User: A tryptophan sits on one strand of the binding site in this PDZ domain-containing protein from Nephilidae. Here is the target: MSAKCIWVQLNGPPWGFRMKEEIKGDGASLVVSRVNSKGREQGLKEGDRVLSVNGQPTAEMTHADAQRVIRESSSGIELQIERYSI
And here is the starting nanobody, numbered sequentially: QVQLQESGGGLVQPGGSLRLSCAASGSFDFIYSMGWYRQAPGKQREQVATISDTGFIYYADSVKGRFTISRDNAKNTVYLQMNSLKPEDTAVYYCNALAQLADTRIKFSWGQGTQVTVSS

Predicted starting complex, target first:
Amino acid sequence: MSAKCIWVQLNGPPWGFRMKEEIKGDGASLVVSRVNSKGREQGLKEGDRVLSVNGQPTAEMTHADAQRVIRESSSGIELQIERYSI
Amino acid sequence: QVQLQESGGGLVQPGGSLRLSCAASGSFDFIYSMGWYRQAPGKQREQVATISDTGFIYYADSVKGRFTISRDNAKNTVYLQMNSLKPEDTAVYYCNALAQLADTRIKFSWGQGTQVTVSS
Repeated sequence: MSAKCIWVQLNGPPWGFRMKEEIKGDGASLVVSRVNSKGREQGLKEGDRVLSVNGQPTAEMTHADAQRVIRESSSGIELQIERYSI
Repeated sequence: QVQLQESGGGLVQPGGSLRLSCAASGSFDFIYSMGWYRQAPGKQREQVATISDTGFIYYADSVKGRFTISRDNAKNTVYLQMNSLKPEDTAVYYCNALAQLADTRIKFSWGQGTQVTVSS
């Protein structure tokens, strides 16, 4: 089983997803917790671990900072996400 | 661990050009993206350009048409060709890489930075 990194382009609010903090062995990370039809059509899946928002690494952000960057965007955003495959 | 080594910074006049290079080395299985970021004194670090392993490219609006990012996969090296430089481009330029490490984690790693100064 392996992880891969995927670029996801989101076209503007409403964004079509929610994130939550999850704790795993090496610390907390931001994970996509809910995705509606808009989010799915743009390539997001529940469980995706968000590695960057508009190129800014999430490991250097709080959950609140990541939410703020997304909320303050008036146009599209780019995510890099980690997804596991079986 | 990924080590990133930037080079190519310096002093240049407005309208001039510089080419930055950043080579990745160390213990990693795969690099998903490499990119250039910059930070001027007292400001937040901002993305300049990013290139993925599949050739997807992003540029900040402030550099589109002036800067070109490219990658040499055989050397694990990313380049930033900076043309038509302006005083506003003055900053420390950092390379980063999103890599899968040997222990399977996928993480960003940062270089030390190289100074670019655009001054009359």

Model: That is the target's W7, which the binder's S33, S52 and F56 rest against. Every structure and outcome here is a computer prediction, with no laboratory measurement behind it. Each mutant is compared with the reference, the best design so far.

User: The binder's T50 and Y58, in CDR2, make no steady target contact. What's the predicted outcome of T50D+Y58L?

Model: A reduction in binding. No reliable pose emerges, and the contacts don't explain why.

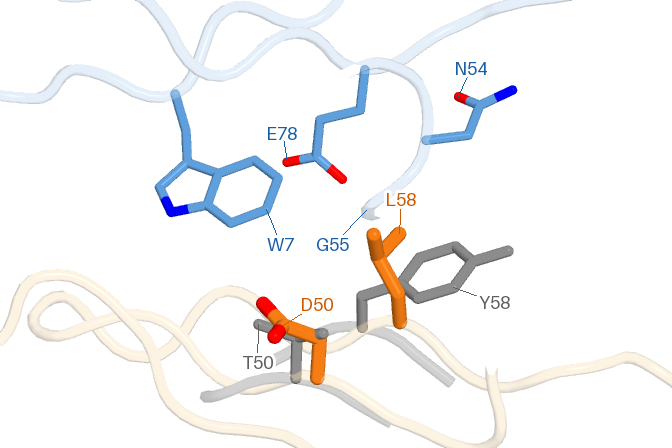
T50D+Y58L near target W7, N54, G55 and E78, with old side chains gray, new ones orange and target residues blue. These views use one predicted model apiece and draw its polar contacts as dashes; the discussion ignores those that don't recur across predictions.

User: Y32, in CDR1, lies against the target's C5, while T50 has no steady partner. Does Y32E+T50V tighten or loosen the modelled complex?

Model: It loosens it, leaving the pose uncertain. A charge may suit C5 poorly, but either edit could be responsible.

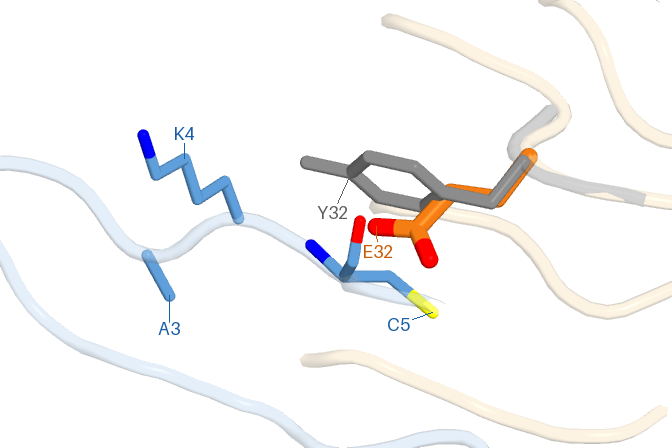
Y32E overlaid on the earlier pose, near target A3, K4 and C5.

User: Neither D53 in CDR2 nor T104 in CDR3 steadily touches the target. Does D53I+T104N improve predicted affinity?

Model: Yes, and this mutant becomes the reference. N104 meets the target's S2, I53 has no steady contact, and the binder's R45 loses its salt bridge to E60. Neither edit can be credited alone.

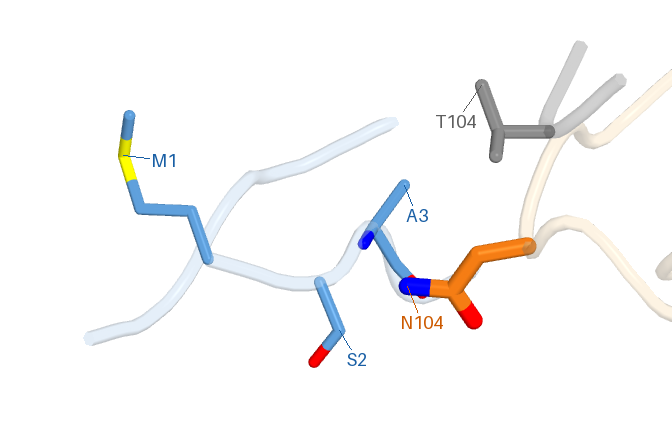
T104N near target M1, S2 and A3.

User: Y32 now touches the target's C5 and hydrogen-bonds to its backbone. Would you expect Y32L to loosen the hold?

Model: Yes, the predicted hold is far looser, with no dependable pose. Leucine lacks both the ring and the hydroxyl, probably costing packing and that bond.

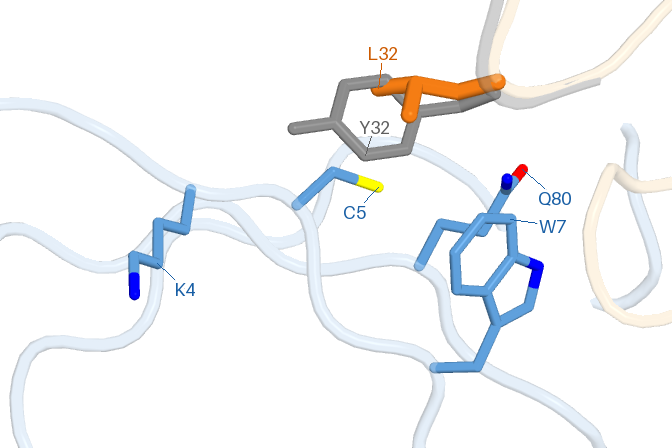
Y32L overlaid on the earlier pose, near target K4, C5, W7 and Q80.

User: F56, in CDR2, rests on the target's E78. What's the computed outcome of F56L?

Model: Weaker binding and an unsettled pose. A flat ring may cover that strand better than a branched chain does.

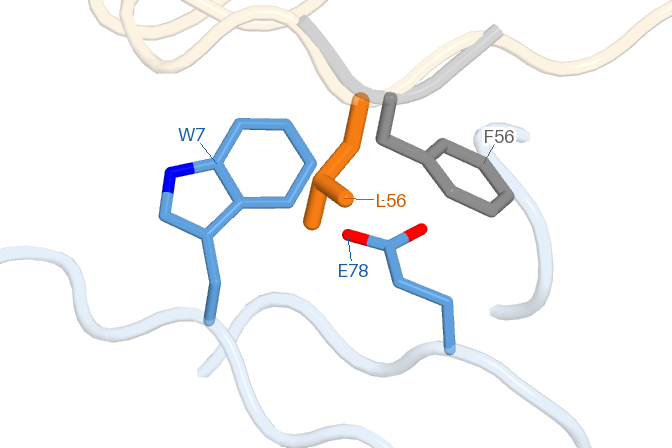
F56L near target W7 and E78.

User: T54, also in CDR2, leans on the target's W7. In the model, does T54S tighten or loosen the complex?

Model: It tightens it greatly, giving a new reference. S54 keeps W7 and hydrogen-bonds to the target's Q9 and E78. The binder's S52 trades its W7 contact for a bond to E78, and R45 regains its salt bridge. Shedding a methyl group probably lets the hydroxyl reach its polar partners.

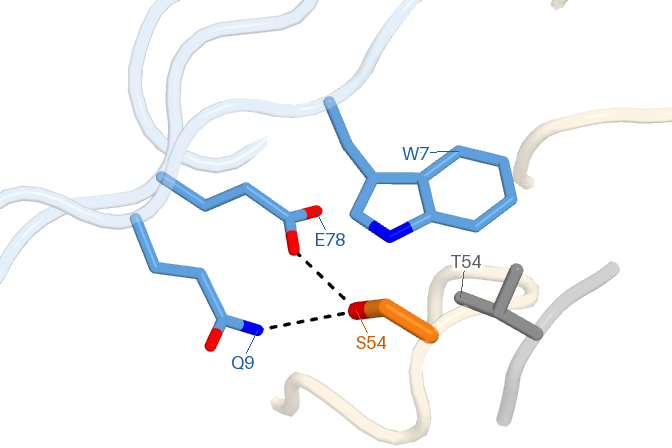
T54S near target W7, Q9 and E78.

User: In CDR3, L98 contacts the target's L51 and Q80, and F108 covers the target's S52 and P57. Does L98H+F108L raise predicted affinity?

Model: No, it drops sharply, and no convincing pose remains. Putting a polar ring beside L51 or removing a ring from P57 could each spoil the nonpolar packing.

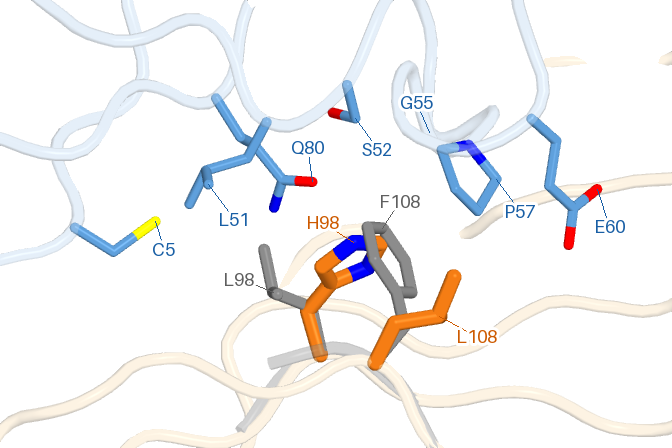
L98H+F108L overlaid on the earlier pose, near target L51, S52, P57 and Q80.

User: The binder's S52 bonds to E78, and F108 sits on the target's S52 and P57. Would you expect S52H+F108Y to weaken the hold?

Model: Yes, severely, and the model cannot place the binder with confidence. Both edits add bulk, so either might crowd the interface.

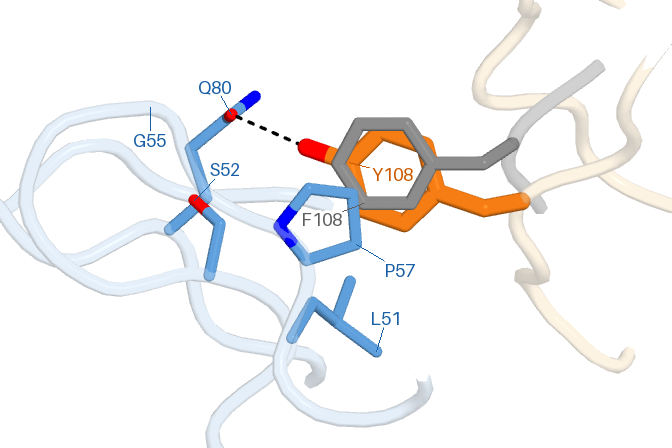
F108Y near target L51, S52, P57 and Q80.

User: Y58 now touches the target's N54. What's the predicted outcome of Y58L alone?

Model: Binding declines. L58 touches N54 and E78, but the binder's Q47 loses its backbone bond to N54 and Y32 leaves W7. Those losses seem to outweigh new contacts elsewhere.

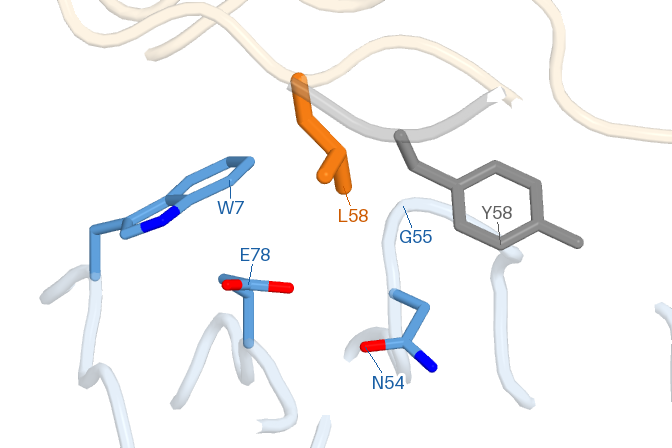
Y58L near target W7, N54, G55 and E78.

User: N96, in CDR3, grazes the target's P57, which F108 covers along with the target's S52. Does N96H+F108L tighten or loosen the modelled complex?

Model: It loosens it greatly. Both new side chains touch P57, but the pose shifts. The binder's S33 swaps its hydrogen bond to Q80 for one to G55's backbone, while Y37 loses its own bond there. Reshaping the surface facing P57 may push the binder out of register.

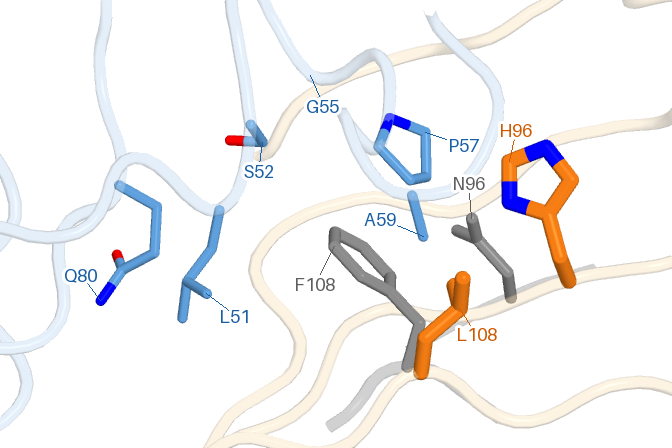
N96H+F108L near target S52, G55, P57 and Q80.

User: L98 sits against the target's L51 and Q80. Is predicted affinity better with L98T?

Model: No, it falls steeply, with no trustworthy pose. Threonine is probably too short and polar to pack against L51.

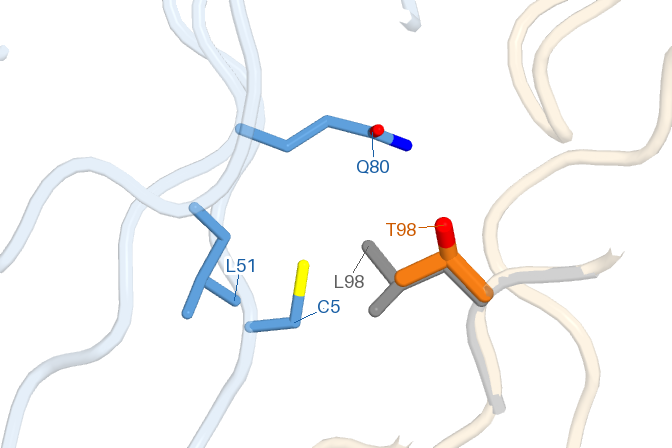
L98T overlaid on the earlier pose, near target C5, L51 and Q80.

User: N104 brushes the target's S2 and A3, and I106, also in CDR3, lies along A3, K4 and C5. Should N104H+I106M loosen the hold?

Model: Yes, the predicted loss is large and the pose unresolved. Flexible methionine may fit that strand less snugly, though histidine could contribute too.

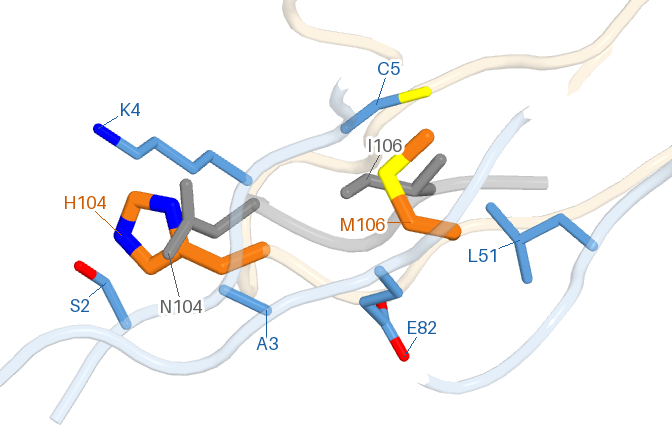
N104H+I106M near target S2, A3, K4 and C5.

User: What's the computed outcome of I106V, at that same contact with the target's A3, K4 and C5?

Model: A large reduction, without a reliable pose. Valine is just one carbon smaller, suggesting that this patch needs isoleucine's full shape.

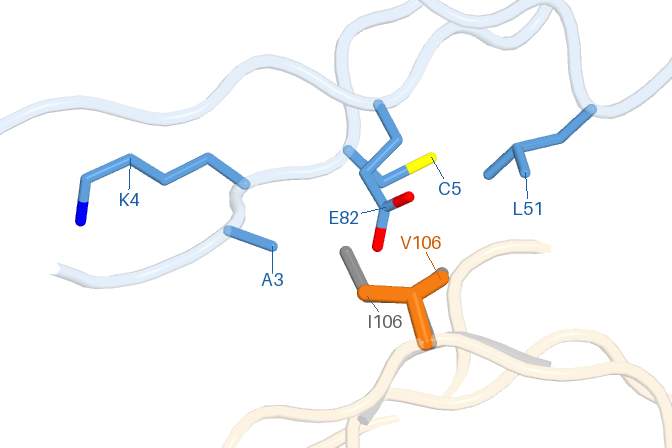
I106V near target A3, K4, C5 and L51.

User: N96 only skims the target's P57. In the model, does N96Y tighten or loosen the complex?

Model: It loosens it markedly. Y96 packs against P57 and bonds to the target's G55 backbone, but the binder's Y37 loses that bond, and its S52 loses E78. As with histidine, a ring here may disrupt more than it adds.

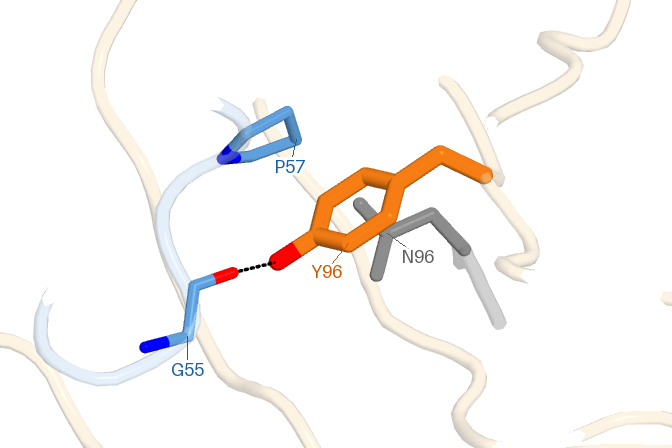
N96Y near target G55 and P57.

User: The binder's S52 bonds to the target's E78, and N104 lightly touches S2 and A3. Does S52G+N104S improve predicted affinity?

Model: No, it drops. G52 just grazes W7, and S104 has no steady contact. Losing the hydroxyl that reaches E78 is a plausible cause, though the edits aren't separated.

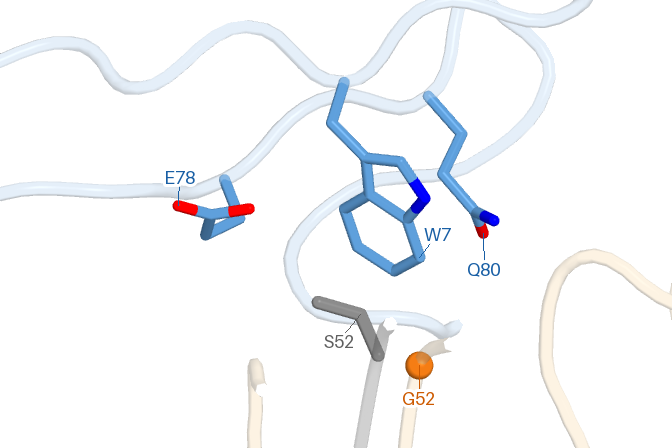
S52G near target W7, E78 and Q80.

User: Y32 lies across the target's C5 and W7, and F108 across the target's S52 and P57. Would you expect Y32I+F108S to loosen the hold?

Model: Yes, drastically, and the predicted pose becomes uncertain. Two aromatic rings go at once, probably stripping packing from both patches.

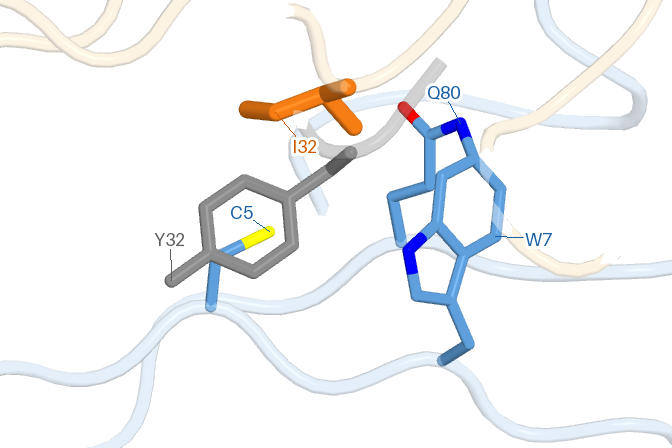
Y32I near target C5, W7 and Q80.

User: S54 touches the target's W7 and bonds to Q9 and E78. What's the predicted outcome of S54F?

Model: Much weaker binding. F54 makes no steady contact, although the binder's S52 and F56 pick up W7. Phenylalanine cannot form serine's side-chain bonds and is probably too large here.

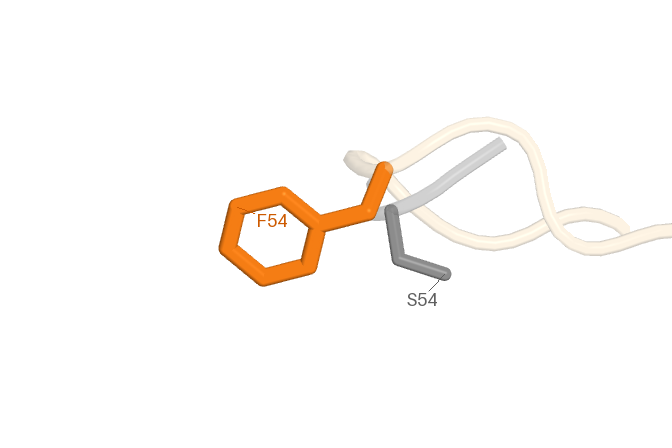
S54F, with the old binder overlaid on the new pose and no target residue close enough to draw.

User: S54 engages the target's W7, Q9 and E78, while N104 skims S2 and A3. Does S54T+N104T tighten or loosen the modelled complex?

Model: It loosens it greatly. Neither threonine holds a steady contact, and the binder's S52 slips from E78 back to W7. This fits the earlier gain from T54S, though position 104 may also matter.

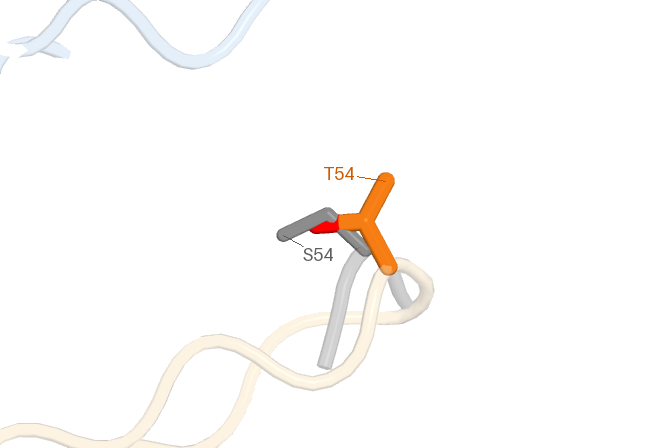
S54T, with the old binder overlaid on the new pose and no target residue near enough to show.

User: Which design comes out best?

Model: The one carrying D53I+T54S+T104N, which has a confident modelled interface and is predicted to bind far better than the start: QVQLQESGGGLVQPGGSLRLSCAASGSFDFIYSMGWYRQAPGKQREQVATISISGFIYYADSVKGRFTISRDNAKNTVYLQMNSLKPEDTAVYYCNALAQLADNRIKFSWGQGTQVTVSS

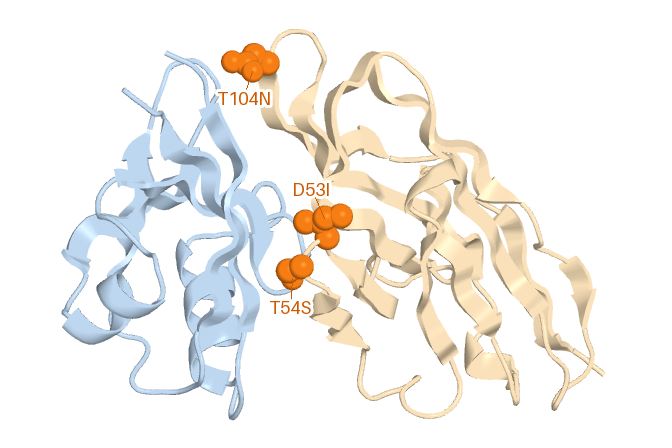
The final complex, with the target pale blue, the binder pale orange and side chains differing from the start as orange spheres.

User: So what does this target want from a binder?

Model: The predictions favor small hydroxyl side chains beside the target's W7, Q9 and E78. Serine at binder position 54 has the clearest support, with serine at 52 also bonding to E78. Around them, they favor rings: Y32 on the target's C5 and W7, F56 on E78, and Y58 on N54.

In CDR3, they favor closely fitted nonpolar side chains, with L98 on the target's L51 and I106 along A3 to C5. F108 on P57 appears important too, although it is only ever changed alongside another residue. I53, which ends up against W7, and N104 are supported only as a pair.

Hydrogen bonds from the binder's S33 to Q80, Y37 to G55 and Q47 to N54 look worth preserving, as does the R45 salt bridge to E60. The predictions argue against extra bulk at 54, rings at 96, and trimming 32, 56, 58, 98 or 106, since a new contact can cost several existing ones.